# A minibinder against the Holliday junction resolvase RuvX

The starting design was a 63-residue helical minibinder that rested its first and third helices, and nearby loops, against RuvX from Flavobacteriaceae.

Target sequence: MRTIGIRANPKEIFFAVIEQNKGENTVLVIDKLILPISLSTPDKLNFIRKTIIDIINQYQVTKAGIKITEGNAQSISIERVSIEAVIQELFSSCSVQKYFGGNISKISRLLCIGNNGDFKKIVSGEQIPIGLEFLKDNNDQEREAVLSALAALNL

Starting design: QRTEEEEERGNREAFAYVEEATERARRADPGERERLRQEFVAFAVKYGWRAFGARALFDFMLR

Predicted starting complex, target first:
């Protein structure tokens, strides 16, 4: 079984693909798509949609997750929300069987992380769980993508 | 290994490169177009891009 986890911003789309086989998790890829600033919004969204669907097909992903903008955010990026919306739309229109779009609370519940703020400490690299030591070498958005992919295993 | 500043510079150069390469490729025959595609991919990979993502961007920009 293979999952994809996504963390988007207006410049870059971070993604991770995880394979679970007989209860063992393997990270197949942690990478990003770099979004050209010169593309118009319709072209940028179309590029994102086509490319992420291609990744899903290439890795035979069946479950997907995306961390989305917090509903209580004091400042909301319209561009980020638009990107997040297109990615959620593509989950429903391809071979993905189960998916979530969720905030920190949703991802934490799927991961069984019970302590308030423990998710944020994992993202920052302050508190890397046993068995996830490889995350030390990643940045915050890469860690969020991996955590979203791990959370999708529990869908 | 690349610093954050080197990565940002490489990305700016790759974006400028792909714009120029695809403009030329639109006017090119299929053989020259494929050569330009491979040249861009090789350029972008030097700056830490995956070959898949570089090819996807070139093909998208060419249309």
């Amino acid at each position: 079984m293979r999952t994809i986890g996504i963390r988007a911003n207006p410049k870059e789309i971070f993604f991770a693909v995880i394979e679970q086989n007989k209860g063992e998790n393997t990270v197949l890829v942690i990478d990003k798509l770099i979004l050209p600033i010169s593309l118009s919004t319709p072209d940028k969204l179309n590029f994102i949609r086509k490319t992420i669907i291609d990744i899903i097909n290439q890795y035979q992903v069946t479950k997907a997750g995306i961390k989305i903008t917090e509903g209580n955010a004091q400042s909301i990026s319209i561009e980020r929300v638009s990107i997040e919306a297109v990615i959620q739309e593509l989950f429903s229109s391809c071979s993905v069987q189960k998916y979530f779009g969720g905030n920190i609370s949703k991802i934490s519940r799927l991961l069984c992380i019970g302590n308030n703020g423990d998710f944020k400490k994992i993202v920052s690299g302050e508190q890397i769980p046993i068995g996830l030591e490889f995350l030390k070498d990643n940045n915050d958005q890469e860690r969020e993508a991996v955590l979203s992919a791990l959370a999708a295993l529990n869908l | 290994q690349r610093t954050e500043e080197e990565e940002e510079r490489g990305n700016r150069e790759a974006f400028a490169y792909v714009e120029e390469a695809t403009e030329r490729a639109r006017r090119a025959d299929p053989g020259e177009r494929e050569r330009l595609r491979q040249e861009f991919v090789a350029f972008a990979v030097k700056y830490g891009w995956r070959a898949f993502g570089a090819r996807a961007l070139f093909d998208f920009m060419l249309r």

Binder helix 1 followed a target strand and loop from K32 to S38. In a binder loop, W49 lay against target I34 and R50 paired with target D31. Helix 3 set F52, L57 and F60 along the target helix bearing F47 and I55, and the binder's terminal R63 paired with target D43. Every structure and effect on binding described here was a computational prediction, not an experimental measurement.

## The binder loop and the target's helical face

Candidate 1 carried Y47→Q + W49→F. Y47 had no lasting target contact, while W49 leaned on target I34. The pair ranked better and was carried forward. Q47 still made no steady contact, F49 kept I34, and binder F52 gained target T51. The smaller ring may have let helix 3 settle closer, though neither substitution was tested alone.

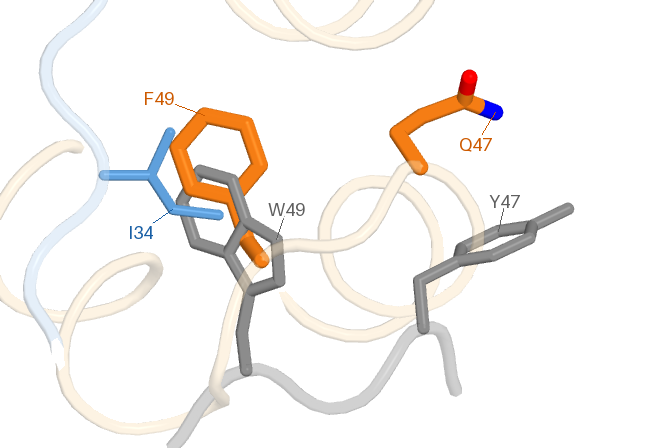
Y47→Q + W49→F with target I34, showing old side chains in gray, new ones in orange and target residues in blue. Each close-up shows one of several predicted models, with close polar atoms joined by dashes; the text counts only contacts that most of the models share.

Candidate 2, R50→Q + A56→I, replaced an arginine salt-bridged to target D31 and E142 and an alanine grazing target F47 and T51. It ranked far worse than the best design so far and could not be placed reliably. Lost charge pairing or crowding by isoleucine could have been responsible.

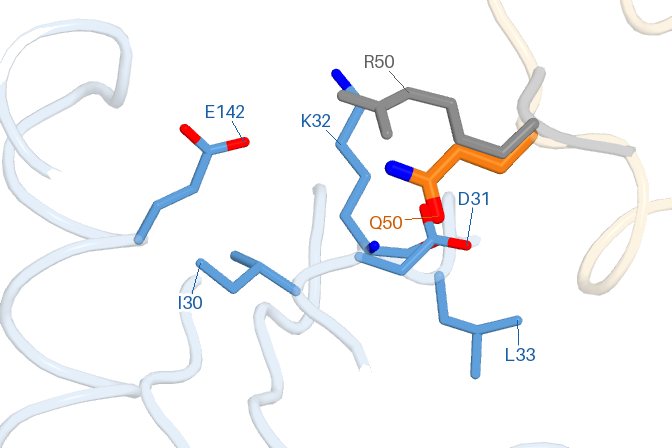
R50→Q overlaid on the earlier pose, near target D31, K32 and E142.

In candidate 3, F15→W + F60→M, the original rings touched target P36 and target D43, N46, F47 and K50, respectively. The calculation strongly disfavored it, leaving the binding mode uncertain. Flexible methionine may have covered the target helix less well, or tryptophan may have fitted poorly beside the proline.

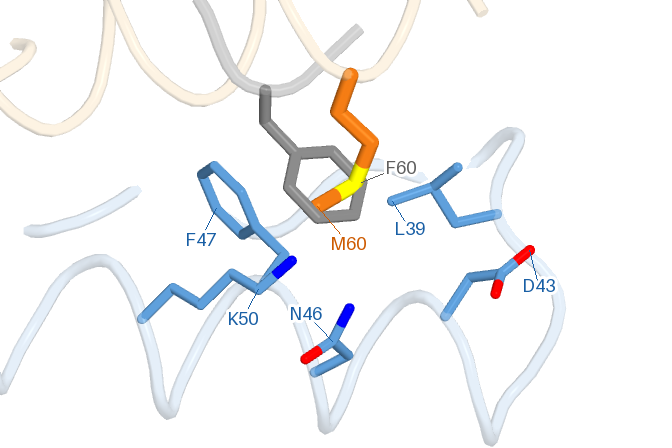
F60→M among target L39, D43, N46, F47 and K50.

Candidate 4 combined E4→Q + N11→M + F60→I. E4 brushed target K11, N11 had no stable partner at this stage, and F60 covered the patch around target F47. The predicted effect was strongly negative. No dependable complex emerged, perhaps because branched isoleucine could not reproduce a flat ring's contact.

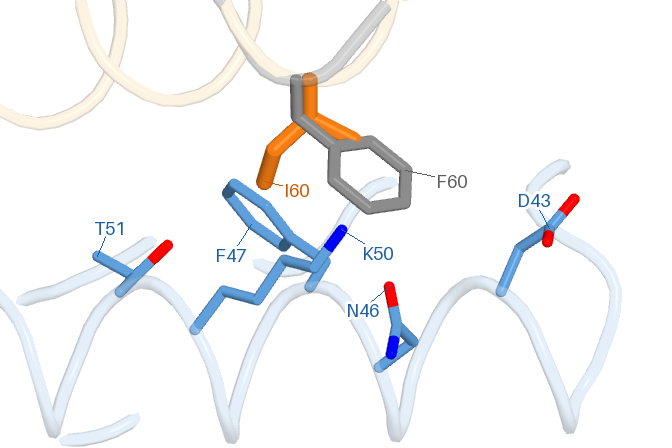
F60→I superimposed on the earlier pose, beside target N46, F47 and K50.

Candidate 5, N11→G + F49→L, changed the unengaged asparagine and the ring lying on target I34. It ranked worse, and its placement was unresolved. Glycine may have destabilized helix 1, although leucine could also have contributed.

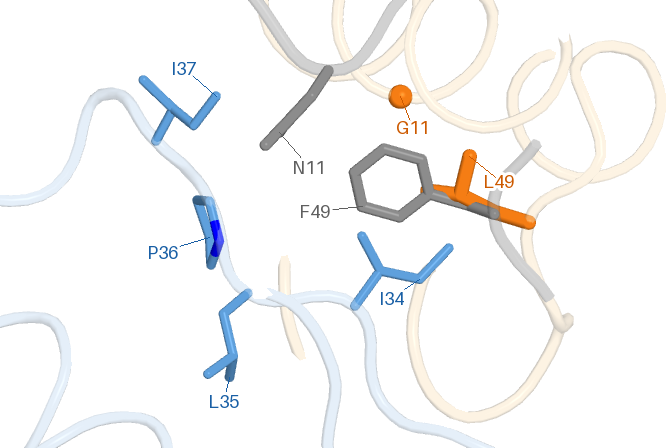
N11→G + F49→L along target I34, L35, P36 and I37.

Candidate 6 introduced N11→E + F15→A + R63→N. N11 lacked a steady contact, F15 met target P36, and R63 bridged to target D43. By the model, it was less likely to bind. No clear arrangement was found, plausibly because a nonpolar contact and a charge pair were removed together.

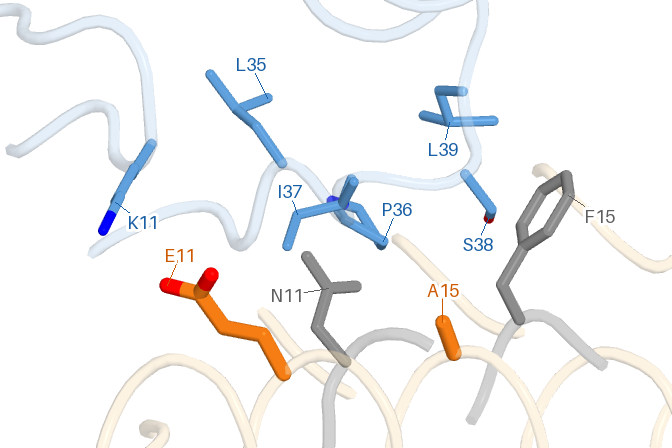
N11→E + F15→A near target K11, P36, I37 and S38.

Candidate 7, E8→Q + F60→R, altered the salt-bridge partner of target K11 and the ring on the target helix. It was predicted to impair binding severely and had no reliable pose. Arginine may have been repelled by target K50, while glutamine could not preserve the charge pair.

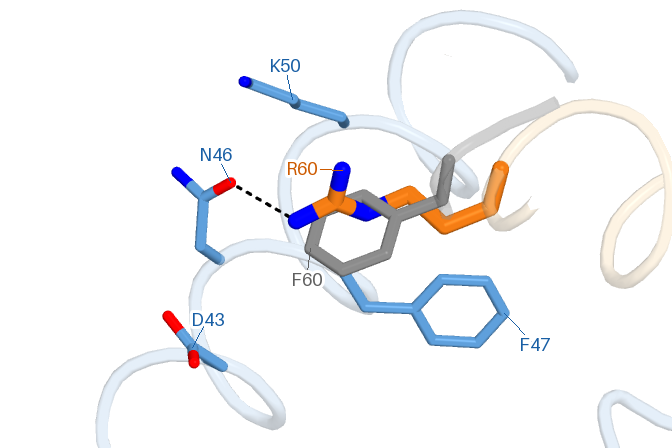
F60→R facing target D43, N46, F47 and K50.

With F49→A + A56→N, candidate 8 changed the residue on target I34 and the one skimming target F47 and T51. It ranked far worse, with its orientation undetermined. Alanine offered little surface to I34, and polar asparagine may have been costly to bury near F47.

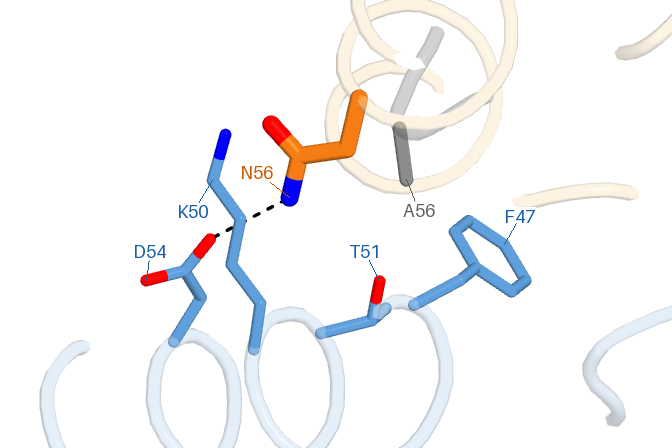
A56→N beside target F47, K50, T51 and D54.

## The patches around target I55 and F47

Candidate 9 was E4→Y + G48→A + F52→V. E4 and G48 lightly touched target K11 and I34, respectively, while F52 nestled against target F15, T51 and I55. It was heavily disfavored by the calculation, which found no convincing placement. Valine may have been too short to span that largely nonpolar patch.

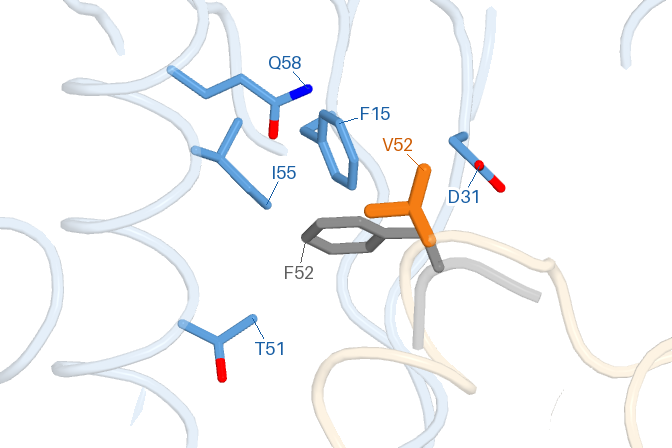
F52→V with target F15, T51 and I55.

Candidate 10, G48→F + R63→D, replaced the glycine grazing target I34 and the arginine paired with target D43. The model rated it much less likely to bind and could not position it securely. A bulky ring may have strained the binder loop, and aspartate would be expected to repel D43.

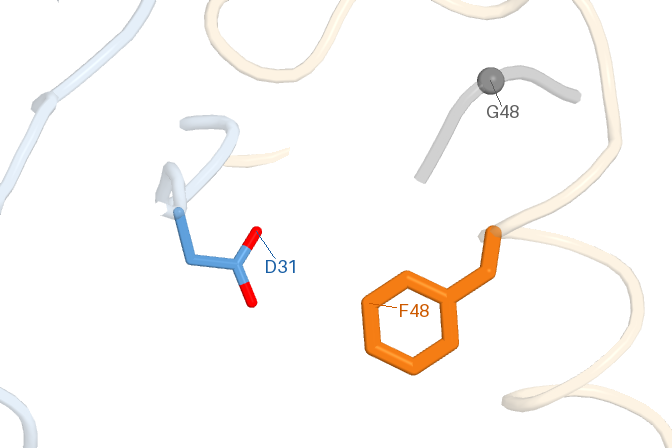
G48→F laid onto the earlier pose, near target D31.

Candidate 11, F15→H + F52→L + F60→V, exchanged the rings resting on target P36, the I55 patch and the F47 patch, respectively. Its predicted effect was large and negative. The bound arrangement was uncertain, possibly because nonpolar coverage shrank at several sites at once.

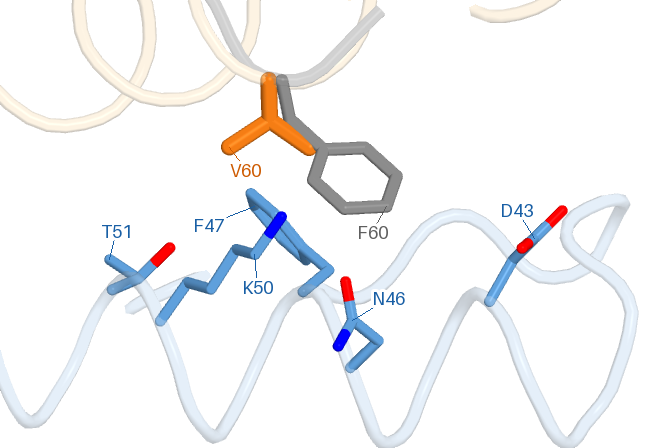
F60→V overlaid on the earlier pose, with target N46, F47 and K50.

Candidate 12 carried E7→L + F49→Q + F60→W. E7 sat near the like-charged target E12, F49 lay on target I34, and F60 met target D43, N46, F47 and K50. It ranked far better and became the best design so far.

W60 kept target D43, F47 and K50, reached L39 and hydrogen-bonded to N46. L7 had no steady contact, and Q49 only brushed target I34. Binder E8 and N11 gained contact with target I37, N11 also hydrogen-bonding to its backbone, while R50 lost its close packing against target D31 but kept the salt bridge. Tryptophan's broad ring and NH donor plausibly suited this partly polar patch, and removing E7 may have eased repulsion, but no substitution was isolated.

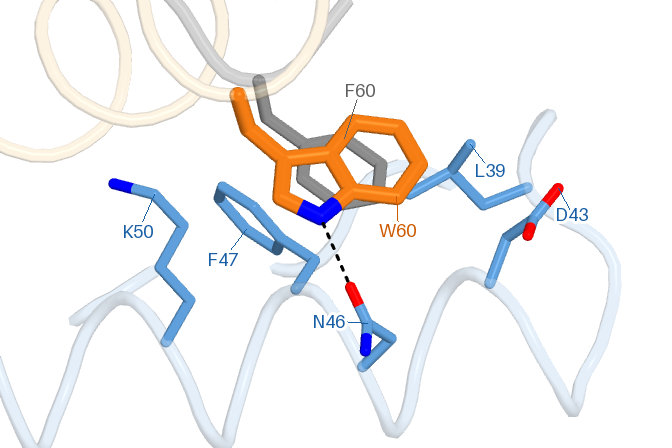
F60→W among target L39, D43, N46, F47 and K50.

## The target's D31 strand and P36 loop

Candidate 13 applied R50→M + F52→N to that design. R50 paired with target D31 and lay against I34 and the like-charged K32, while F52 covered target F15, T51 and I55. Binding was predicted to suffer greatly, and no trustworthy pose resulted. Losing a salt bridge and a neighboring hydrophobic contact was a likely cause.

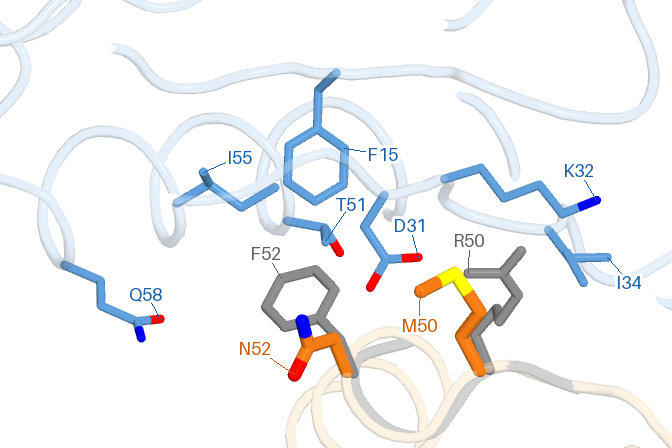
R50→M + F52→N superimposed on the earlier pose, with target F15, D31, I34 and I55.

In candidate 14, F15→M + R50→H + W60→Y, the outgoing F15 touched target P36, S38 and L39, R50 held target D31, and W60 covered the target's F47 patch. It ranked far worse and lacked a well-defined placement. Mostly neutral histidine probably could not sustain the salt bridge, and tyrosine may not have matched tryptophan's shape.

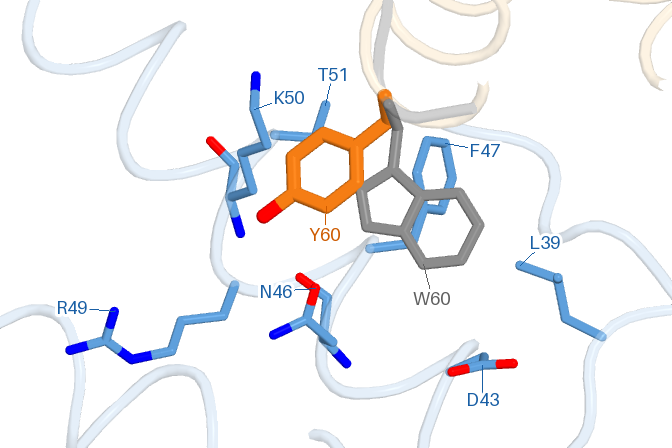
W60→Y laid onto the earlier pose, near target L39, N46, F47 and K50.

Candidate 15 combined E8→L + F15→Y + R63→F. E8 paired with target K11 and touched I37, F15 lay along the target's P36 loop, and R63 paired with target D43. The calculation disfavored it. L8 kept target I37, Y15 kept target S38 and L39 but not P36, and F63 found no steady partner. The missing salt bridges may have accounted for the decline.

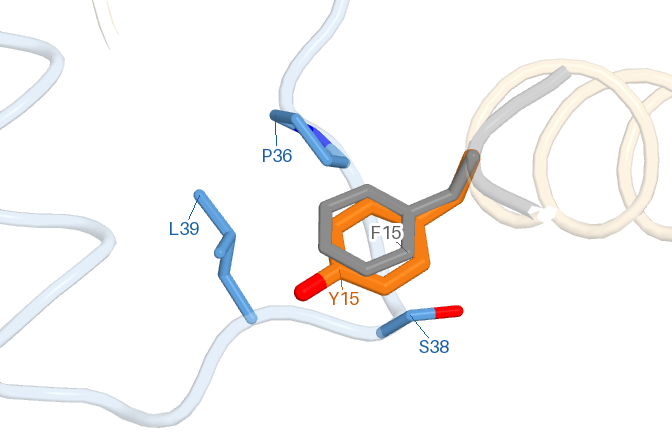
F15→Y against target P36, S38 and L39.

Candidate 16, E8→I + R50→L, replaced the charged partners of target K11 and D31. The predicted effect was sharply negative. I8 still touched target I37 and L50 still touched target K32 and I34, but the salt bridges were gone and binder R12 lost target I37. Nonpolar contact alone apparently could not replace charge pairing.

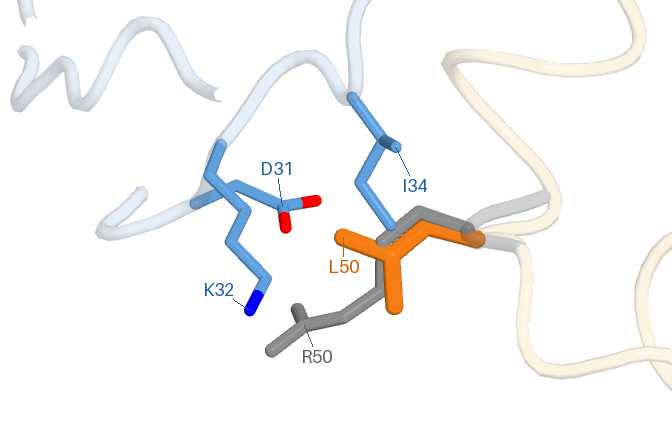
R50→L beside target D31, K32 and I34.

Candidate 17 introduced N11→F + F52→G + R63→Y. N11 hydrogen-bonded to the backbone of target L35 and I37, F52 occupied the target's I55 patch, and R63 bridged to target D43. It was far less likely to bind, by the model, and its position was unsettled. Each replacement lacked the group behind the original interaction, so any could have contributed.

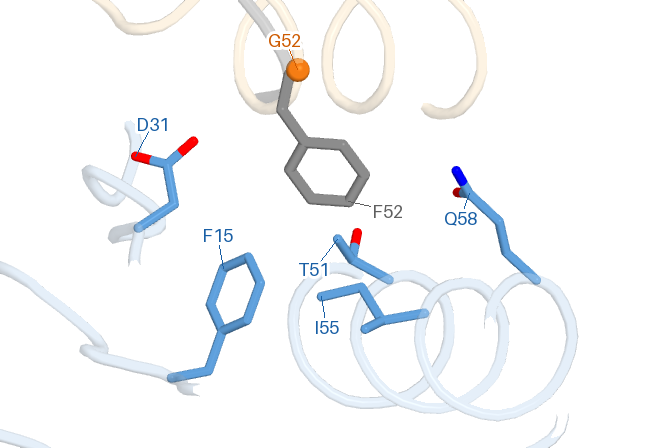
F52→G overlaid on the earlier pose, with target F15, T51 and I55.

Candidate 18, L57→F + R63→Y, changed the leucine on target P36 and F47 and the arginine paired with target D43. It ranked far worse. F57 kept the leucine's partners and added target L39, while Y63 made no lasting contact. Binder F15, R50 and A56 lost target L39, I34 and F47, respectively. The larger ring may have displaced its neighbors, compounding the lost salt bridge.

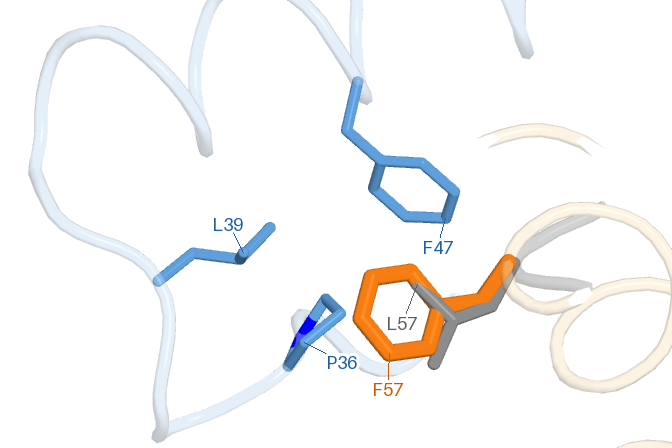
L57→F near target P36, L39 and F47.

## The whole interface

Candidate 12 was the best overall, differing from the start by E7→L + Y47→Q + W49→Q + F60→W. It ranked far better than the starting design, and its interface was predicted with confidence.

Final design: QRTEEELERGNREAFAYVEEATERARRADPGERERLRQEFVAFAVKQGQRAFGARALFDWMLR

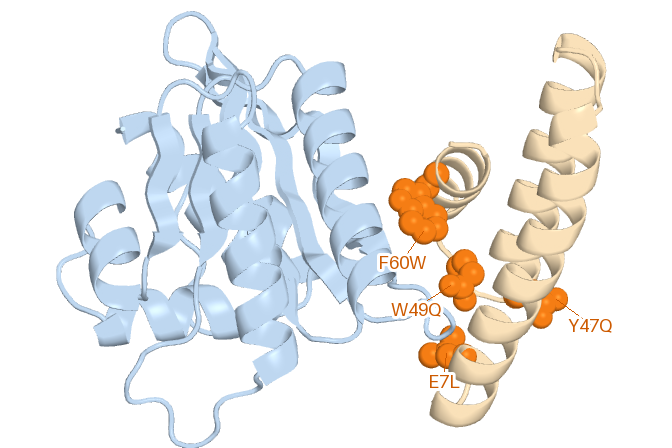
The final complex, with the target pale blue, the binder pale orange and side chains that differ from the start as orange spheres.

The predictions favored a nonpolar face on binder helix 3: phenylalanine at 52 against target F15, T51 and I55, alanine at 56 and leucine at 57 beside target F47, and tryptophan at 60 reaching target L39 and hydrogen-bonding to N46. On helix 1, they favored asparagine at 11 for the target backbone and phenylalanine at 15 for the P36 loop. Complementary charges surrounded these sites, with binder E4 and E8 facing target K11, R50 facing target D31 and R63 facing target D43. Binder position 49 did not need a ring.

Changes to avoid, by these predictions, included shrinking binder residues 52 or 60, enlarging 56 or 57, and removing the charges at 8, 50 or 63. Because every candidate combined substitutions, these preferences for individual positions remained inferences.